Researcher: The target is the bacterial RNA-binding protein KhpA, or possibly one domain of it.

Target sequence: MKPLLEHMVKALVDHPDEIQVKEVIEGQTLRLQLFVHTDDIGKVIGKQGKTARAIRTVLSAAPSPHKRVQLDIME

Starting nanobody: QLQLVESGGGLVQAGGSMRLSCAASGFSDILRMGWHRQAPGKQRELVAKILDQNIKYDDSVKGRFTISRDNTKNTVYLQMNSLKVEDTAVYYCAARVYIGGRSTDYWGQGTQVTVSS

A model of the two together, with the target as the first chain:
Amino acid sequence: MKPLLEHMVKALVDHPDEIQVKEVIEGQTLRLQLFVHTDDIGKVIGKQGKTARAIRTVLSAAPSPHKRVQLDIME
Amino acid sequence: QLQLVESGGGLVQAGGSMRLSCAASGFSDILRMGWHRQAPGKQRELVAKILDQNIKYDDSVKGRFTISRDNTKNTVYLQMNSLKVEDTAVYYCAARVYIGGRSTDYWGQGTQVTVSS
Repeated sequence: MKPLLEHMVKALVDHPDEIQVKEVIEGQTLRLQLFVHTDDIGKVIGKQGKTARAIRTVLSAAPSPHKRVQLDIME
Repeated sequence: QLQLVESGGGLVQAGGSMRLSCAASGFSDILRMGWHRQAPGKQRELVAKILDQNIKYDDSVKGRFTISRDNTKNTVYLQMNSLKVEDTAVYYCAARVYIGGRSTDYWGQGTQVTVSS
């Protein structure tokens, strides 16, 4: 899940070297905490949240040993 | 005209409840909305913020305060329950806006919340 998220986000941002993903396991949920450059947060979320929703759709469709995968866009 | 307008502040007894609202007008692409507060003689501190689906609260208000956001109205709310005298402060609405490839912070004028014992 982490490499998949990193791959998608690298295509969206102007500062790919600032990308960090932290994996946090909470019960049956894998929580992905995404950190990007502050000027790239808007690119990851997208207008009306459409880009973030698309990223979540891709993550939910990918094979995972966890019951739920959650994406947190962090600042 | 870019404006953040707070409403709902005032005087309340300890143990009481109050709801603050902040309407954003003239903005496009608001990323984060939130509330900060400044008590007399103290620095402005985060109370609560909401970015996308991620909500963060200051530890002193967890379980008592609830932030919510209506993106169709560009409005953020703060429901404050079980108020304490320590919650007395000016409460500021804050928004982080994406404009021209950059993120910029905007602040409201603030609304006074006074909690009496």

Where is the site?

Modeller: It spans a largely helical patch between target Thr38 and Arg56, plus Ile73 to Glu75. The structures and binding changes described here are all predicted, not measured. Numbering is sequential along each chain, not an antibody scheme.

Researcher: Binder Gln53, in CDR2, rests against target Arg56. What does p.Gln53Asp do to affinity?

Modeller: It reduces predicted affinity, and no reliable pose emerges. Aspartate offers a complementary charge, but may be too short to preserve the packing.

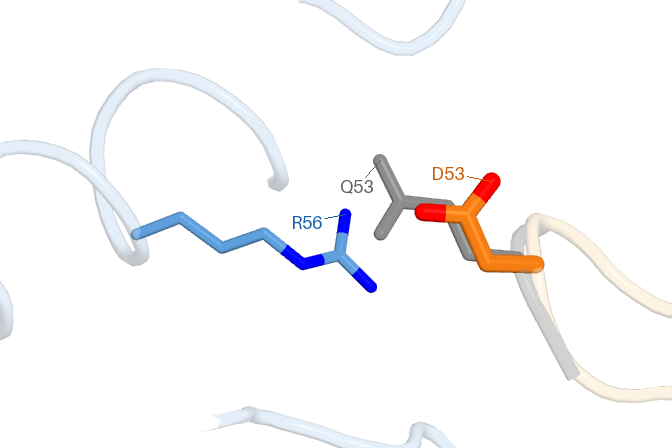
Close-up of p.Gln53Asp near target Arg56, with the old side chain gray, the new one orange and target residues blue. Dashes in these pictures mark polar contacts in a single prediction; a bond that most other predictions lack is treated as absent in the text.

Researcher: Binder Arg96, in CDR3, hydrogen-bonds to target Thr38 and forms a salt bridge with Glu75. Rate p.Arg96Trp.

Modeller: Neutral, by prediction. Tryptophan lies against target Thr38 and Ile41, while binder Ser103 loses its hydrogen bond to the Thr38 backbone. Gains and losses may cancel.

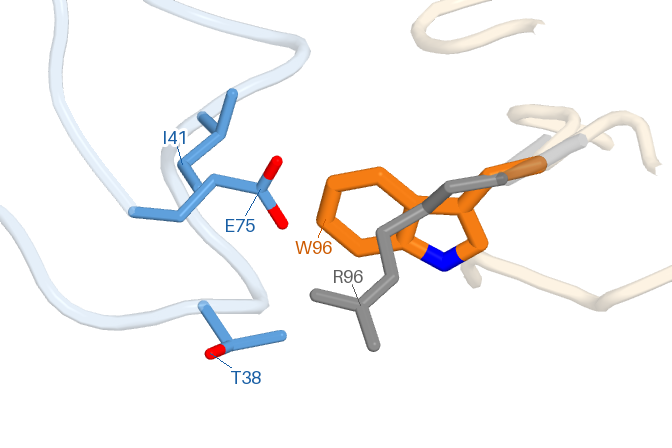
Close-up of p.Arg96Trp with target Thr38, Ile41 and Glu75.

Researcher: Back at binder Gln53, against target Arg56, what affinity change is expected for p.Gln53Gly?

Modeller: A predicted decrease, with the pose uncertain. Glycine leaves no side chain to pack and may loosen the loop.

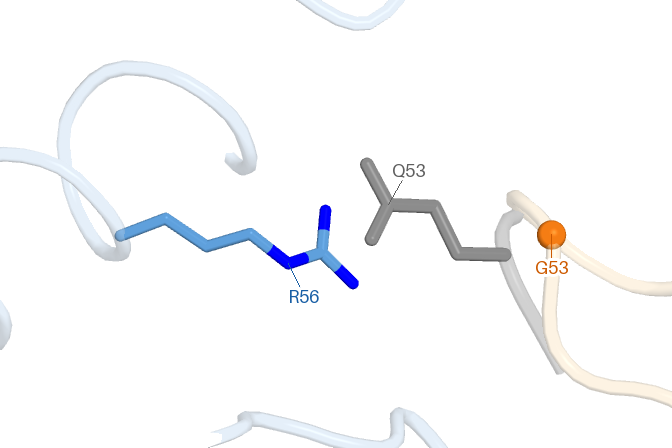
Close-up of p.Gln53Gly with target Arg56.

Researcher: Binder Asp52, in CDR2, forms a salt bridge with target Arg56. Is the binder improved by p.Asp52Tyr?

Modeller: It appears not; predicted binding worsens, and the binder cannot be placed confidently. Losing the charge pair is a plausible cause, as is the added bulk.

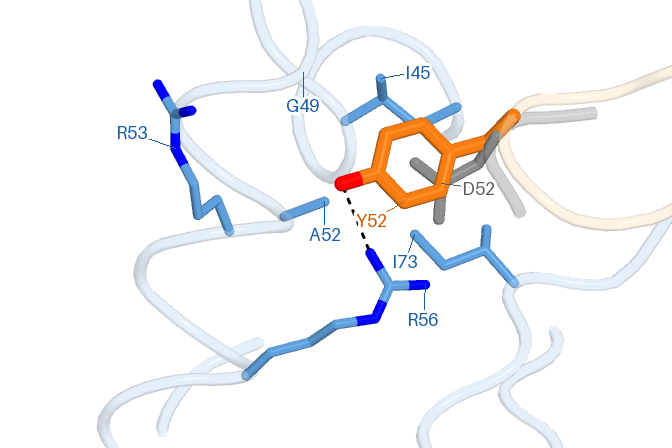
Close-up of p.Asp52Tyr with target residues including Ile45, Ala52 and Arg56.

Researcher: Binder Ser103, in CDR3, hydrogen-bonds to the backbone of target Thr38 and, through its own backbone, to Asp39. Does p.Ser103Arg undermine the best design so far?

Modeller: Yes, it undermines predicted binding. No dependable pose results; arginine may be too large for such a close approach.

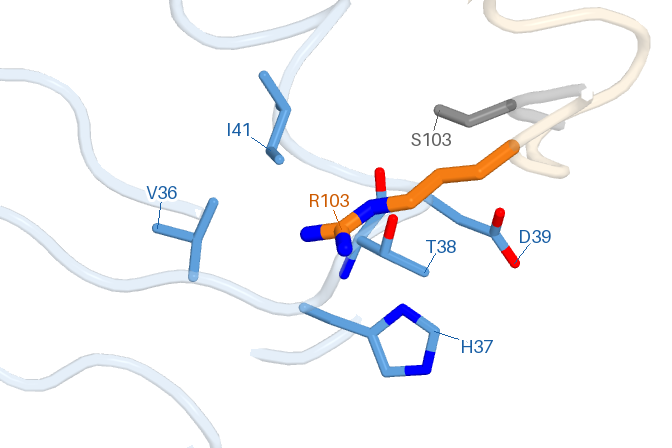
Close-up of p.Ser103Arg, laid onto the earlier design's pose, with target residues including Thr38 and Asp39.

Researcher: Binder Arg32, in CDR1, forms a salt bridge with target Glu75. What does p.Arg32Asn do to affinity?

Modeller: It leaves predicted affinity about the same. Asparagine hydrogen-bonds to Glu75, and binder Asp29 and Leu31 reach target Gln48. That may compensate for lost hydrogen bonds to target Thr38 and lost packing on Gly42.

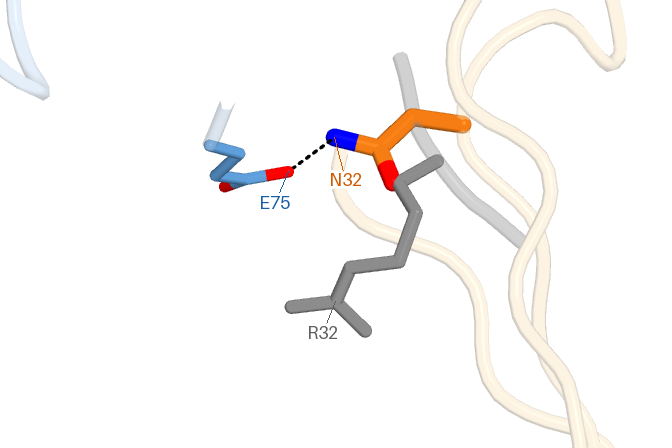
Close-up of p.Arg32Asn with target Glu75.

Researcher: Binder Tyr98, in CDR3, covers target Gly42 and hydrogen-bonds to Lys43. How does p.Tyr98Asn rate?

Modeller: Most likely neutral for modelled binding. Asparagine only grazes Gly42, which suggests that tyrosine's contacts contribute little overall.

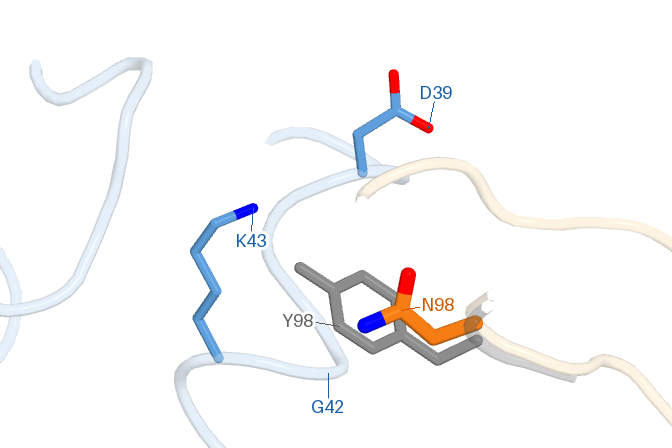
Close-up of p.Tyr98Asn with target Asp39, Gly42 and Lys43.

Researcher: The starting design still stands, with its Arg96 bonded to target Thr38 and Glu75. What is the expected affinity change for p.Arg96Leu?

Modeller: A large predicted increase, making this the best design so far. Leucine only brushes target Ile41 and Glu75; binder Ser103 gains packing on target Thr38, and binder Leu51 loses it on Ile45. These contacts hardly explain the gain. Perhaps removing arginine relieves charge crowding, since binder Arg32 and Lys49 also pair with Glu75, and leucine fits where tryptophan's bulk cancels that benefit.

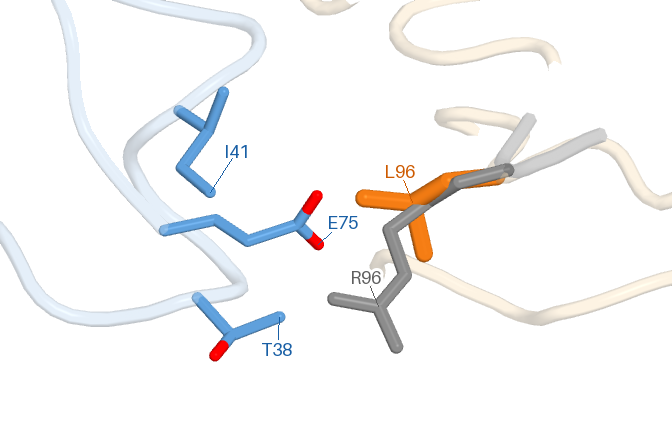
Close-up of p.Arg96Leu with target Thr38, Ile41 and Glu75.

Researcher: Binder Asp29, in CDR1, scarcely reaches target Lys47. With Leu96 kept, is the binder improved by p.Asp29Phe?

Modeller: It appears so; predicted binding strengthens, and this replacement is also carried forward. The ring lies across target Gly42, Gly46 and Lys47. Glycines leave the backbone exposed, probably offering a surface suited to a flat ring.

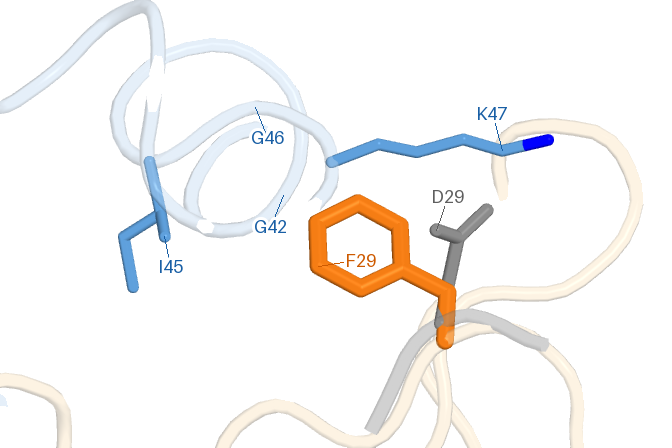
Close-up of p.Asp29Phe with target Gly42, Ile45, Gly46 and Lys47.

Researcher: Binder Val97, in CDR3, has no lasting target contact. Does p.Val97Ala undermine what the design does well?

Modeller: No, predicted binding keeps pace. Alanine makes no steady contact either, which probably explains it. Valine stays.

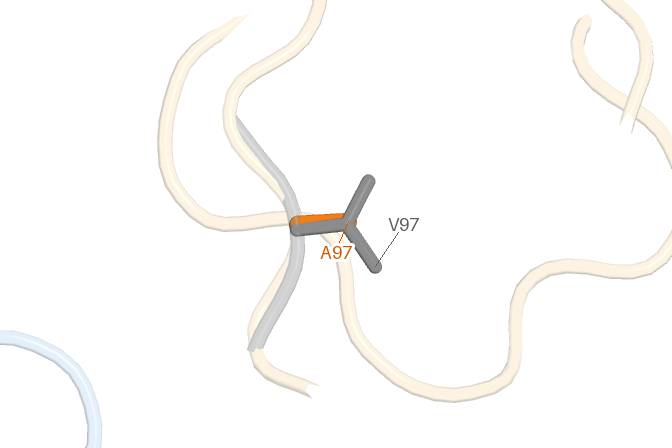
Close-up of p.Val97Ala, with no target residue near enough to draw.

Researcher: Binder Arg102, in CDR3, meets target Asp39 through packing and a salt bridge. What does p.Arg102Lys do to affinity?

Modeller: It leaves computed affinity essentially alone. Lysine keeps the bridge without the packing, suggesting the packing is dispensable. Arginine stays.

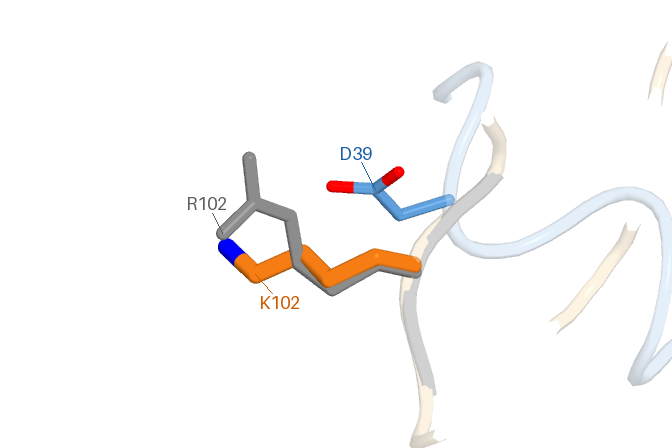
Close-up of p.Arg102Lys with target Asp39.

Researcher: Binder Leu51, in CDR2, sits against target Ile41, Ile45 and Glu75 in the best design so far. Rate p.Leu51Tyr.

Modeller: Very harmful to predicted binding. Tyrosine keeps the Ile45 and Glu75 contacts and hydrogen-bonds to the backbone of target Ile73, but loses Ile41. Binder Leu31 and Tyr98 gain contacts, while Ser103 loses its packing on target Thr38 and its bond to Asp39. The larger, more polar side chain probably shifts the interface.

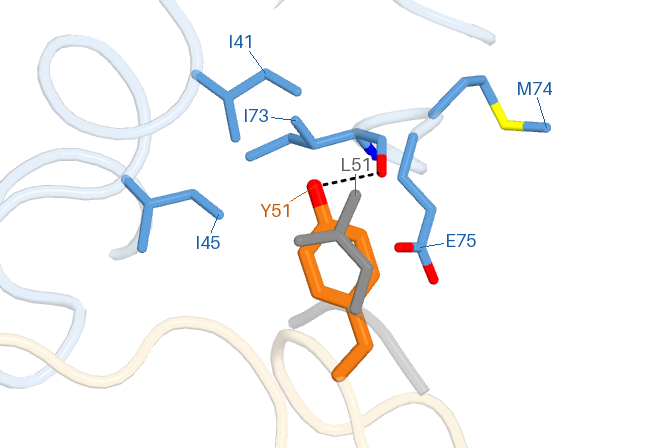
Close-up of p.Leu51Tyr with target Ile41, Ile45 and Ile73 to Glu75.

Researcher: Binder Ser103 now packs against target Thr38 besides bonding to its backbone and to Asp39. What affinity change is expected for p.Ser103Lys?

Modeller: A large predicted decrease. Lysine hydrogen-bonds to Thr38 but gives up the packing and the Asp39 bond. Binder Tyr98 trades its bond to target Lys43 for one to the Asp39 backbone. As with arginine, a long, positive side chain seems to fit poorly.

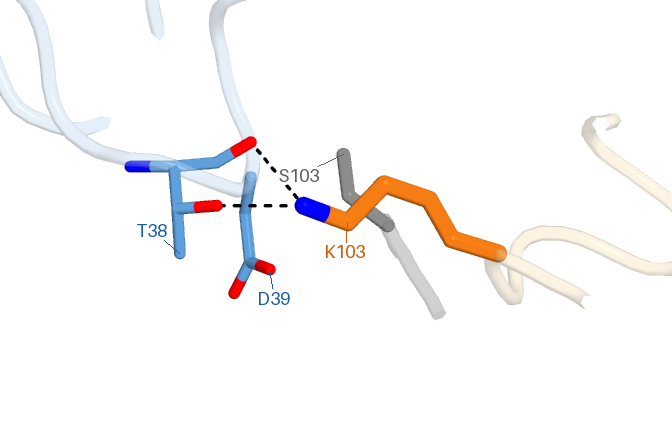
Close-up of p.Ser103Lys with target Thr38 and Asp39.

Researcher: Binder Asn54, in CDR2, skims target Ile73 and Met74. Does the next step, p.Asn54Leu, improve the binder?

Modeller: It appears not; predicted binding hardly changes. Leucine settles against Met74, perhaps too peripherally to matter. Asparagine stays.

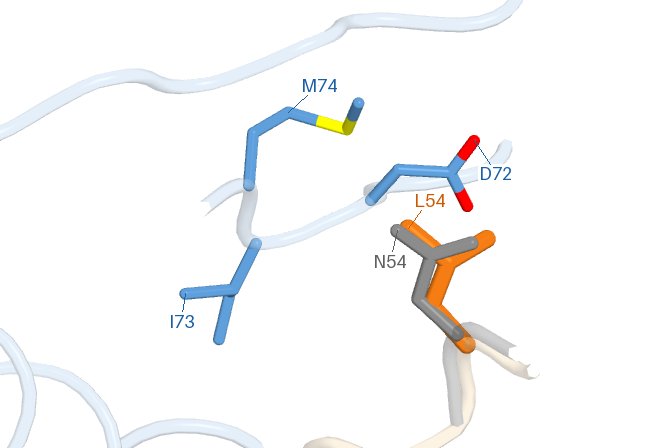
Close-up of p.Asn54Leu with target Asp72, Ile73 and Met74.

Researcher: Binder Gln53 still rests on target Arg56. Does p.Gln53Leu undermine the design?

Modeller: No, it keeps pace in the predictions, though glutamine stays. Leucine also packs against Arg56. Given the aspartate and glycine results, this position seems to need an uncharged side chain with enough surface to pack.

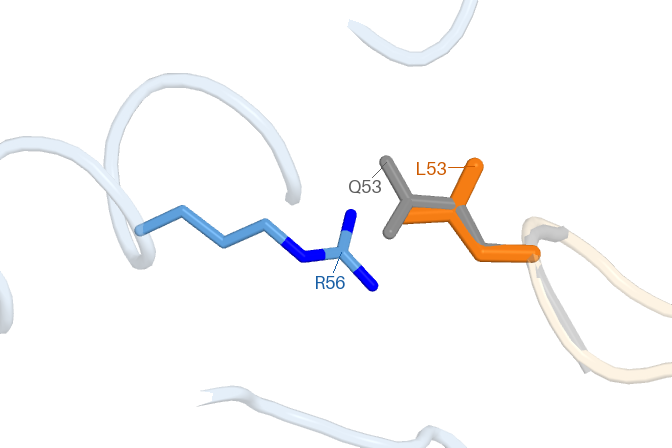
Close-up of p.Gln53Leu with target Arg56.

Researcher: Binder Gly101, in CDR3, lightly touches target Asp39 and Lys43. What does p.Gly101Asn do to affinity?

Modeller: It leaves expected affinity about where it is. Asparagine's contacts are just as faint, so it apparently adds nothing. Glycine stays.

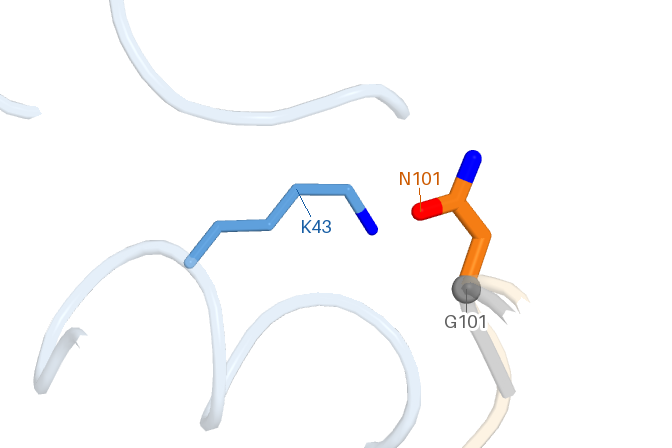
Close-up of p.Gly101Asn with target Lys43.

Researcher: Binder Leu31, in CDR1, lies against target Ile41 and Gly42. Rate p.Leu31Val.

Modeller: Most likely harmful, as predicted binding falls. Valine keeps Ile41 but loses Gly42, presumably because it is shorter. New packing by binder Phe29 on target Ile45, and by binder Tyr98 on target Lys43, apparently does not compensate.

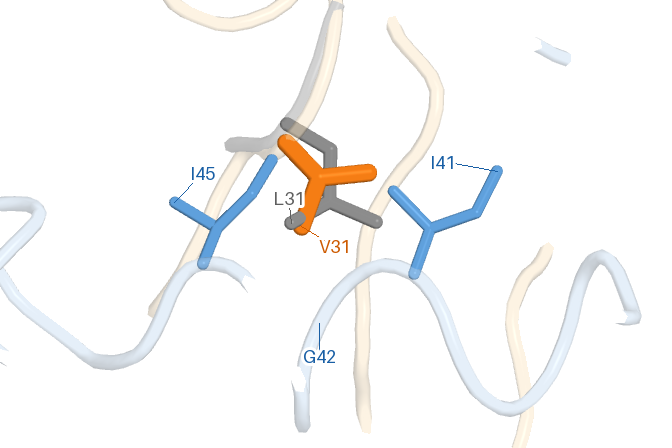
Close-up of p.Leu31Val with target Ile41, Gly42 and Ile45.

Researcher: Which design is best overall?

Modeller: The one carrying p.Asp29Phe + p.Arg96Leu. It is predicted to bind far better than the start, with a confidently modelled interface in which binder Leu96 rests against target Thr38.

Final sequence: QLQLVESGGGLVQAGGSMRLSCAASGFSFILRMGWHRQAPGKQRELVAKILDQNIKYDDSVKGRFTISRDNTKNTVYLQMNSLKVEDTAVYYCAALVYIGGRSTDYWGQGTQVTVSS

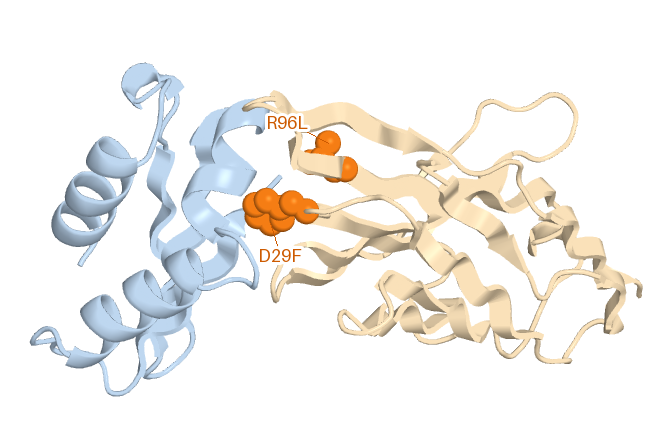
The whole final complex, with the target pale blue, the binder pale orange and side chains that differ from the start as orange spheres.

Researcher: What does this target want from a binder?

Modeller: The predictions favor well-fitted nonpolar side chains over the target's Thr38 to Lys47 stretch: phenylalanine at binder position 29 and leucines at 31, 51 and 96. They also favor a small serine at binder 103 beside target Thr38 and Asp39. Target Arg56 is best met by aspartate at binder 52 and a packing side chain, glutamine or leucine, at 53.

Binder Arg32 and Lys49 pair with target Glu75, and binder Arg102 with target Asp39, although 32 and 102 each tolerate a replacement and 49 is untested. Binder positions 54, 97, 98 and 101 are indifferent to the replacements tried.

In the binder, the predictions argue against long, positive side chains at 103, tyrosine at 51 or 52, aspartate or glycine at 53, and the shorter valine at 31. At 96, both arginine and bulky tryptophan fall well short of leucine.